# Reshaping a minibinder against a DUF6314 protein

Our starting design was a 69-residue minibinder that sat along an exposed strand of its target, a DUF6314 domain-containing protein from Amycolatopsis. Nothing was tested at the bench: all structures and effects on binding were computed.

Target sequence: MTGARELFARLPGEWRLRREMPGLARMSGTARFRELEPGVLHYREDGHLTLDDGQVLEVYREYHYRLEDQQIRICFAEPGPPRTLHVLRPGSTGSASDVHLCGPDTYTGHYEFTGEDTFTVRMRVTGPHKDYSILSGYERTTTRTAPTSLSTLDR

Starting binder: MTFAEKVRLAEERARERLRTEPTVYAAVNMNPAGAPPNYIDLRFRLDEDGRLTAVFDNLPPADDPELVD

Here is the predicted structure of the unmutated complex.
Amino acid sequence: MTGARELFARLPGEWRLRREMPGLARMSGTARFRELEPGVLHYREDGHLTLDDGQVLEVYREYHYRLEDQQIRICFAEPGPPRTLHVLRPGSTGSASDVHLCGPDTYTGHYEFTGEDTFTVRMRVTGPHKDYSILSGYERTTTRTAPTSLSTLDR
Amino acid sequence: MTFAEKVRLAEERARERLRTEPTVYAAVNMNPAGAPPNYIDLRFRLDEDGRLTAVFDNLPPADDPELVD
Repeated sequence: MTGARELFARLPGEWRLRREMPGLARMSGTARFRELEPGVLHYREDGHLTLDDGQVLEVYREYHYRLEDQQIRICFAEPGPPRTLHVLRPGSTGSASDVHLCGPDTYTGHYEFTGEDTFTVRMRVTGPHKDYSILSGYERTTTRTAPTSLSTLDR
Repeated sequence: MTFAEKVRLAEERARERLRTEPTVYAAVNMNPAGAPPNYIDLRFRLDEDGRLTAVFDNLPPADDPELVD
């Protein structure tokens, strides 16, 4: 019931995003999951990152979420063969974690799907010249329960 | 140089390279000079309106990054 397929089916739509790099920067914006094809969602976030001096940068990020048998594969949205960031195998509590190795650096993600309309991501980045965390909170911005299921899209 | 000042320098350098490159990767040191470095990665591009935007963290670095210590 709370497996990968059900989780995947709940992602489409628009989410408010708040992100924090403790002691360094804060970001607020929106994230959107849109179906590209059956079993593939385009993830796009856009926002404003505010630095300690008040400087504001416009920021964005994209991924493709791919539904597999019992897991969700998050891939970088880039040309060429897809590269995996993390694979989510949600447990009974709706949590998942995975590790991505990028050269000498390690990107560890902890994903908590705390409700139908909320989830959080904690990213820890470590390496010879990296040691920081990024905390992201997502809240669905639509207050309706209107379905975004694949059966609706077949009409 | 504060982290914010380093980011501004990275943006300035990236904007020049973006005239000929589709994206520019920068590694910006969050720590002061002389301390062990702690880099965060930014990837700059121009949006469809020509404004500078960034992808903040978690991308693999490209060749020839703008390094800002």

The binder's third strand paired with the target, A54 making backbone hydrogen bonds to target E58 and Y60, while binder F56 lay against target M21 and L49. The first helix covered target L24, L51 and L57. The second strand and the loop before it met the target from H129 to Y132.

## 1. Positions 53 and 58

Predicted affinity for the target improved after two replacements, T to L at position 53 and N to P at position 58. On the third strand, L53 kept threonine's contacts with target E58 and Y60. In the following loop, N58 had touched target R61 and hydrogen-bonded to Y63, whereas proline settled against target L85, Y107 and M123. Binder D57 also shifted, losing its salt bridge to target R61 and gaining a hydrogen bond to Y107.

Proline's nonpolar ring plausibly suited that hydrophobic patch, though neither replacement was tested alone. Both entered the running best.

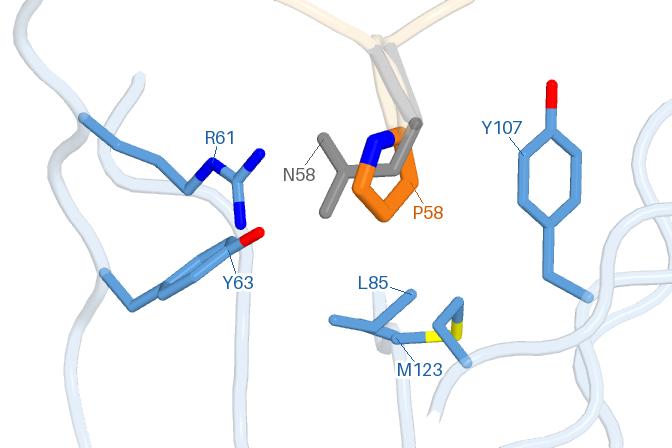
N to P at position 58, with the old side chain gray, the new one orange, and target R61, Y63, L85, Y107 and M123 blue. Dashes in these pictures mark polar contacts in a single prediction; only those that persist from model to model count as bonds in the text.

## 2. Position 57

After D to W at position 57, computed affinity was about the same. This loop aspartate had hydrogen-bonded to target Y107 and Y132 and formed a salt bridge with K130. Tryptophan instead lay against target R61, Y107, M123 and I134, so added packing may have offset the lost polar bonds. D57 stayed.

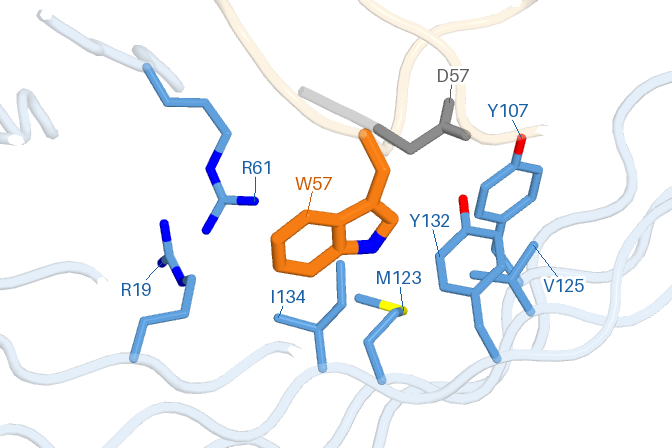
D to W at position 57, among target residues including R61, Y107, M123, Y132 and I134.

## 3. Position 27

With A to K at position 27, the binder was predicted to hold the target more firmly. Neither side chain made lasting contact from this first-strand site. Elsewhere, binder P58 gained a backbone hydrogen bond to target R61, while some packing by binder F56 and P60 disappeared. The contacts offered no direct explanation, but K27 was carried forward.

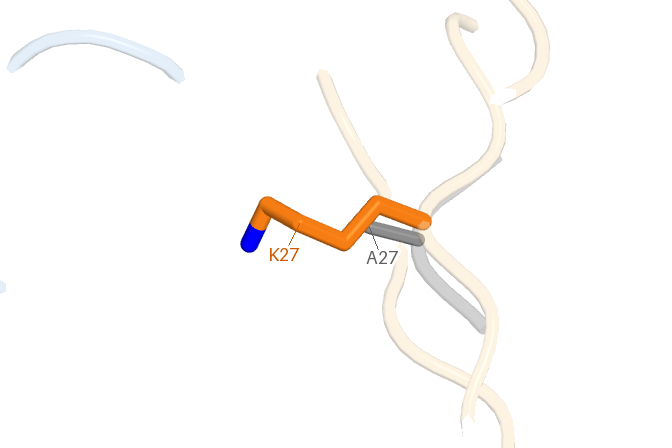
A to K at position 27, with no target residue near enough to draw.

## 4. Position 37

In the variant with P to I at position 37, modelled recognition of the target roughly equalled that of the running best. Both loop residues rested on target H129, suggesting that this contact did not require proline's ring. The replacement was not kept.

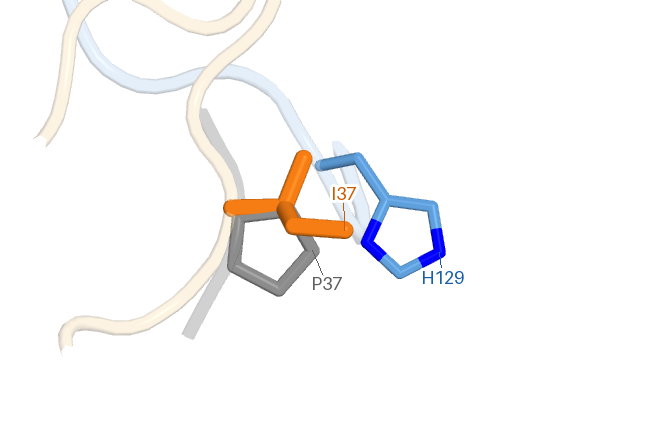
P to I at position 37, beside target H129.

## 5. Position 59

Replacing L with V at position 59 left the predicted grip neither clearly tighter nor looser. The loop leucine had only grazed target C102 and Y107, and the shorter valine made no steady contact. There was apparently little to lose, and L59 remained.

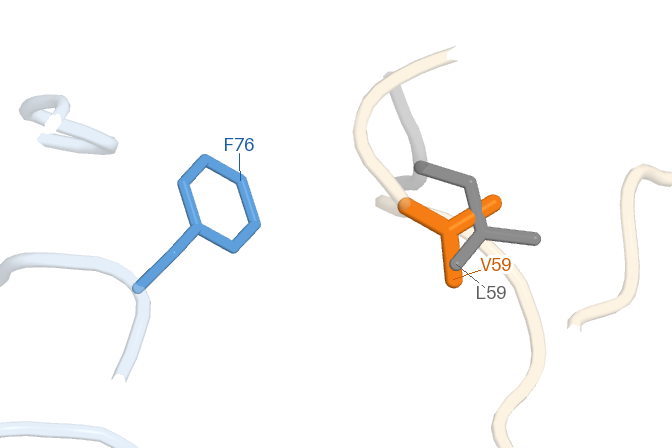
L to V at position 59, with target F76.

## 6. Positions 30, 43 and 59

With M to L at position 30, R to L at position 43 and L to M at position 59, binding was expected to be comparable. L30 preserved the loop's contacts with target L24 and Y132, while L43, on the second strand, lost arginine's faint contact with target Y60 and E78. M59 reached across target F76, L85, H100, C102 and Y107.

However, binder D57 lost its hydrogen bond to target Y107 and its salt bridge to K130. Gains and losses may have cancelled, and none of the replacements was retained.

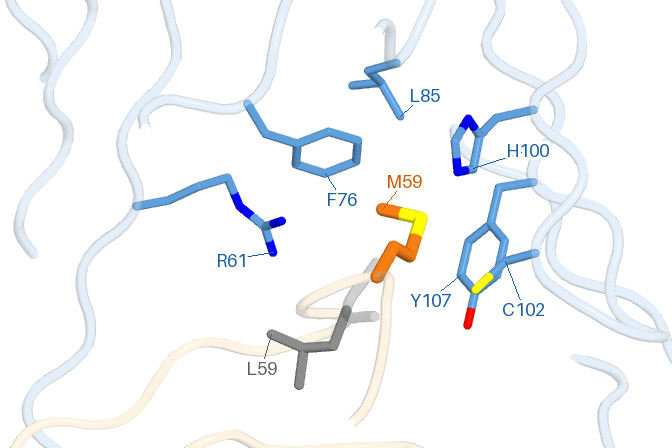
L to M at position 59, with target R61, F76, L85, H100, C102 and Y107.

## 7. Position 4

Predicted affinity was essentially unchanged after A to S at position 4. In the first helix, alanine had nestled against target L51 and D53, with a backbone hydrogen bond to Q55. Serine hydrogen-bonded to target D53 and leaned on Q55, apparently an even trade. A4 stayed.

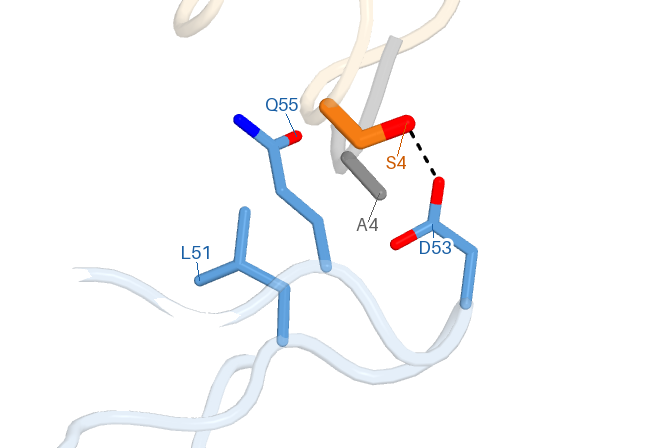
A to S at position 4, with target L51, D53 and Q55.

## 8. Positions 3, 11 and 56

After F to Y at position 3, E to D at position 11 and F to R at position 56, computed affinity was far lower. The helix contacts changed little: Y3 still met target L24, and position 11 remained marginal. On the third strand, F56 had rested against target L49 and V59, whereas arginine met target M21 and brought its positive charge near R61.

Putting a charge into a hydrophobic site, beside a like charge, was the likeliest cause, although it was not isolated. All three replacements were dropped.

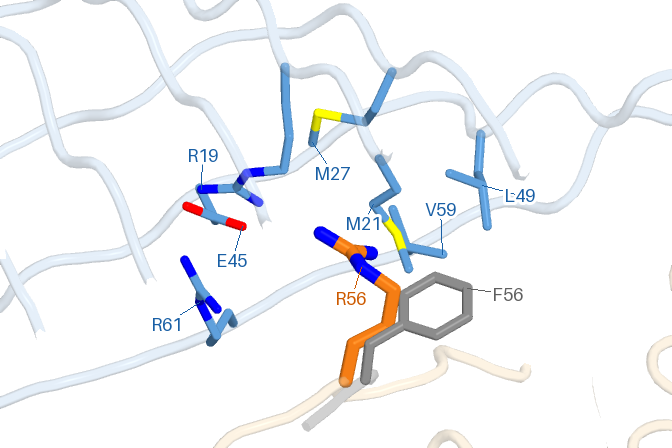
F to R at position 56, among target residues including M21, L49, V59 and R61.

## 9. Position 52

With L to K at position 52, the modelled binder held the target less firmly. Either residue merely brushed target E58, yet binder V7 lost contact with target L57, and binder P58 lost its backbone bond to target R61. Lysine on the third strand may have unsettled the binder's own packing. L52 was retained.

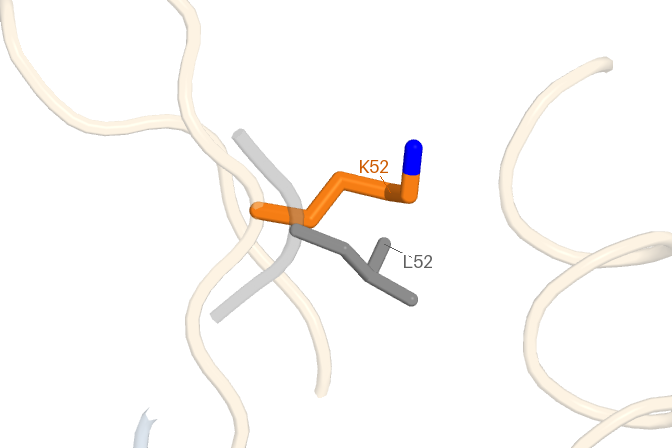
L to K at position 52, with no target residue close enough to show.

## 10. Positions 7, 8 and 30

In the variant with V to F at position 7, R to K at position 8 and M to L at position 30, predicted recognition was poorer than in the running best. F7 and L30 kept their predecessors' partners, but K8 lacked arginine's salt bridge to target D53. Binder F56 and P58 also lost backbone bonds to target R61. The bulkier F7 might have shifted how the helix sat, but the effects could not be separated. The variant was set aside.

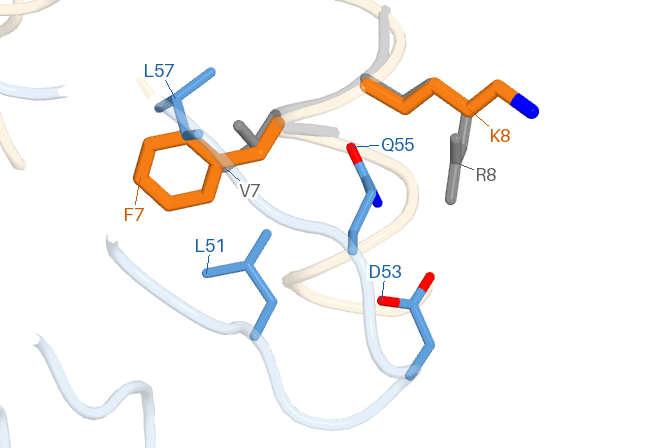
V to F at position 7 and R to K at position 8, with target L51, D53, Q55 and L57.

## 11. Positions 38, 56 and 60

The variant with N to P at position 38, F to K at position 56 and P to E at position 60 had a far looser predicted grip. Previously, N38 had hydrogen-bonded to the backbone of target D131, F56 had covered target L49 and V59, and P60 had skimmed target E78.

The new binder could not be placed reliably, so its contacts were unknown. A charge at position 56 was again a reasonable suspect, without proof. Nothing was carried forward.

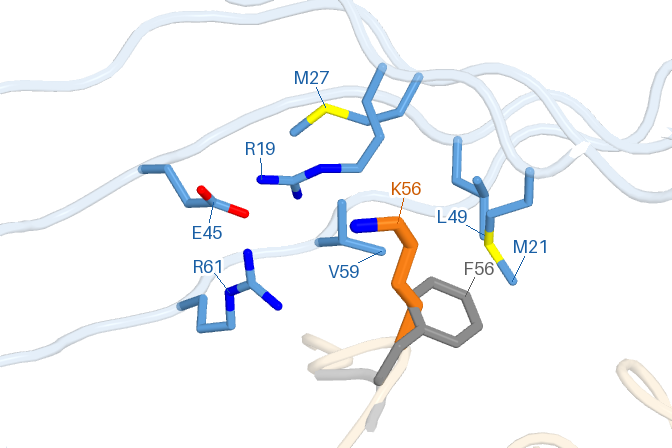
F to K at position 56, with target residues including M21, L49, V59 and R61.

## 12. Position 8

With R to Y at position 8, binding was expected to be comparable. Tyrosine gave up the helix's salt bridge to target D53 and only just reached Q55. That bridge therefore seemed dispensable, and its loss alone was unlikely to explain variant 10. R8 remained.

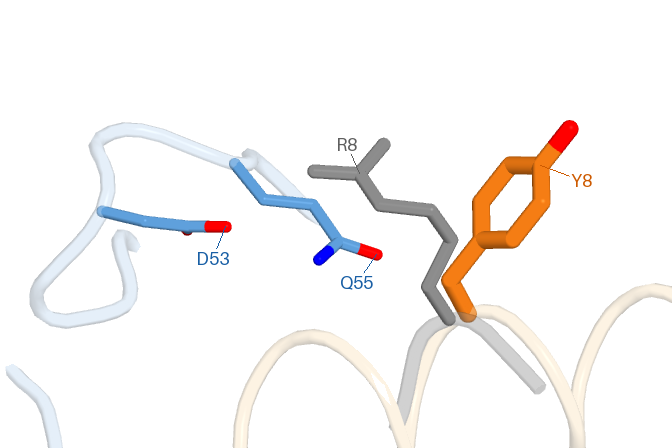
R to Y at position 8, with target D53 and Q55.

## 13. Position 45

Computed affinity was about unchanged after R to Y at position 45. On the second strand, tyrosine still lay against target Y60. It removed a positive charge near target R44 but also lost the hydrogen bond to Y60, perhaps balancing relief against cost. R45 stayed.

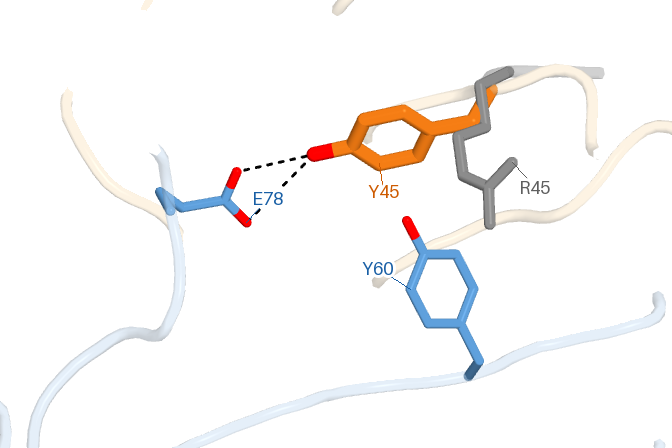
R to Y at position 45, with target Y60 and E78.

## 14. Position 55

After V to T at position 55, predicted affinity was higher. Valine had made only glancing contact with target Y60 and R61. Threonine hydrogen-bonded to the backbone of Y60 and pressed against R61, while binder P60 gained contact with target E78.

Threonine has valine's branched, strand-friendly shape but carries a hydroxyl, which probably suited the exposed target backbone. T55 joined the running best.

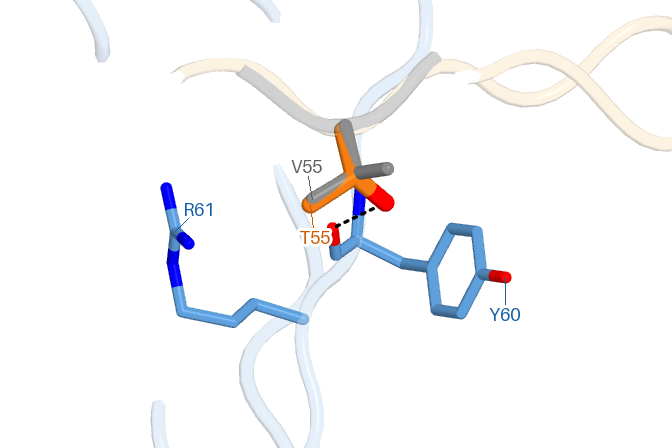
V to T at position 55, with target Y60 and R61.

## 15. Position 48

With E to D at position 48, the binder was predicted to hold the target about as firmly. Neither loop residue engaged the target steadily, and contact shifts at binder R45 and P58 brought no evident net benefit. E48 was kept.

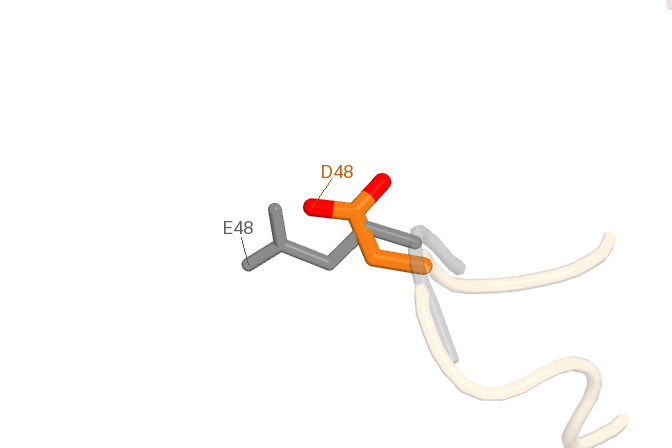
E to D at position 48, with no target residue within drawing range.

## 16. Positions 30, 40 and 57

In the variant with M to S at position 30, I to V at position 40 and D to E at position 57, modelled recognition improved over the running best. S30 largely withdrew from target L24 and Y132, and V40 kept target Y132 but lost M21. E57 preserved aspartate's polar bonds and added packing against target K130. Binder Y39 gained a backbone bond to that lysine, and binder P58 reached target F76.

The longer glutamate may have fitted better alongside smaller neighbours, though no single replacement could be credited. All three were carried forward.

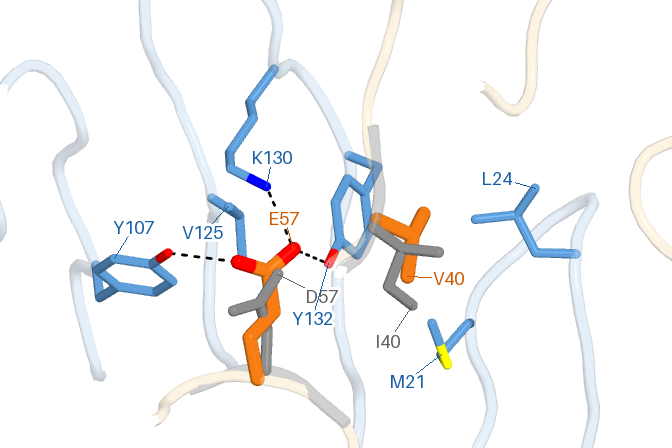
D to E at position 57 and I to V at position 40, with target M21, L24, Y107, V125, K130 and Y132.

## 17. Positions 38, 57 and 60

The variant with N to K at position 38, E to W at position 57 and P to I at position 60 had a looser predicted grip. K38 moved its hydrogen bonding from target D131 to Y132, and I60 kept target F76 but lost E78. W57 exchanged glutamate's side-chain bonds for packing against target M21, L24, Y132 and I134.

Tryptophan had matched aspartate in variant 2, so the decline could have reflected an advantage of glutamate, the changed surroundings or the accompanying replacements. The running best stood.

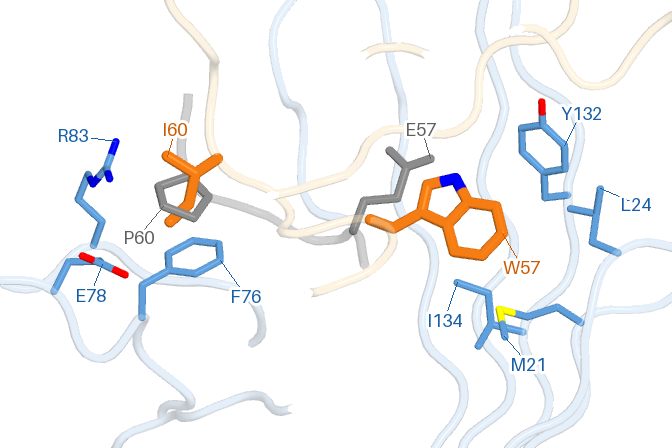
E to W at position 57 and P to I at position 60, with target residues including M21, L24, F76, E78 and Y132.

## 18. Position 56

With F to I at position 56, binding was expected to be comparable. Isoleucine lost target L57 and V59 but kept M21, L49 and the backbone bond to R61. Hydrophobic character thus appeared to matter more than an aromatic ring. F56 stayed.

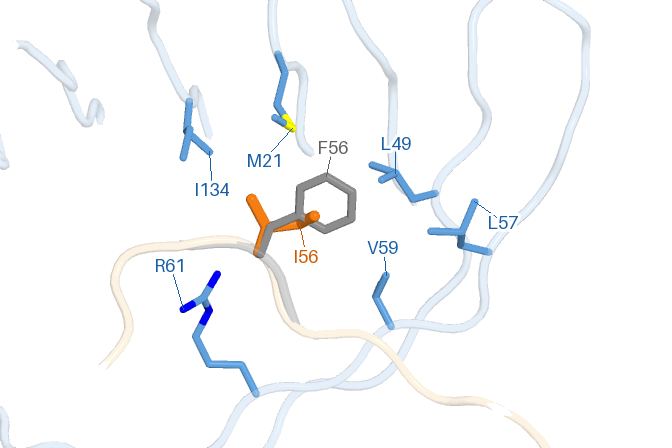
F to I at position 56, with target M21, L49, L57, V59, R61 and I134.

## 19. Position 58

Predicted affinity was greatly reduced after P to D at position 58. Aspartate retained target F76 but lost L85, Y107, M123 and the backbone bond to R61. Binder E57 also lost its hydrogen bond to target Y107. A carboxylate is costly to bury and probably suited this patch poorly, and the loop may also have missed proline's rigidity. P58 was retained.

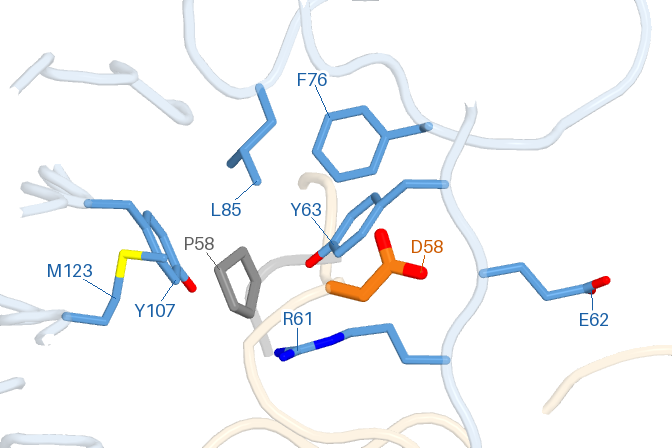
P to D at position 58, with target residues including R61, F76, L85, Y107 and M123.

## What this target wants from a binder

The overall best was variant 16, predicted to bind far better than the start, with a confidently modelled interface. It carried K27, S30, V40, L53, T55, E57 and P58.

Final binder: MTFAEKVRLAEERARERLRTEPTVYAKVNSNPAGAPPNYVDLRFRLDEDGRLLATFEPLPPADDPELVD

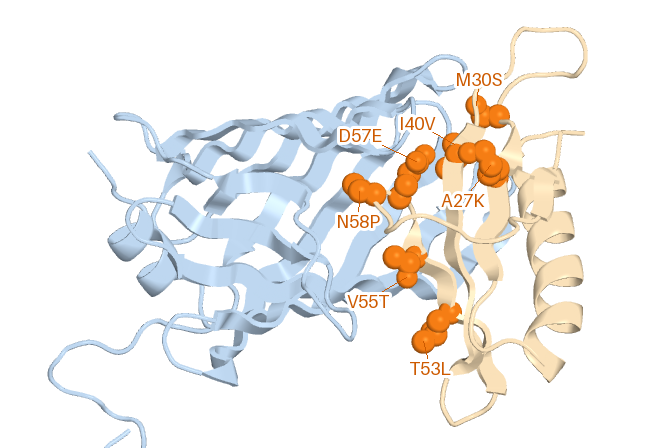
The final complex, with the target pale blue, the binder pale orange and side chains that differ from the start as orange spheres.

The predictions favored an interface built around the binder's third strand and the following loop. That meant backbone pairing at position 54, a hydrogen-bonding threonine at 55, a hydrophobic F or I at 56, and proline at 58 against target F76, L85, Y107 and M123. At 57, the best combination used glutamate to link target Y107, K130 and Y132, although an acid was not essential in every setting. The first helix and binder residues 37 to 41 supplied supporting contacts, and the single replacements tried at 4, 8, 37, 45, 48 and 59 made little difference.

The predictions argued against aspartate at 58 and lysine at 52. Less directly, because other replacements came along, they also argued against a positive charge at 56 and possibly extra bulk at 7. Overall, they favored keeping the target's hydrophobic patches covered by nonpolar side chains and placing polar groups where a partner was within reach.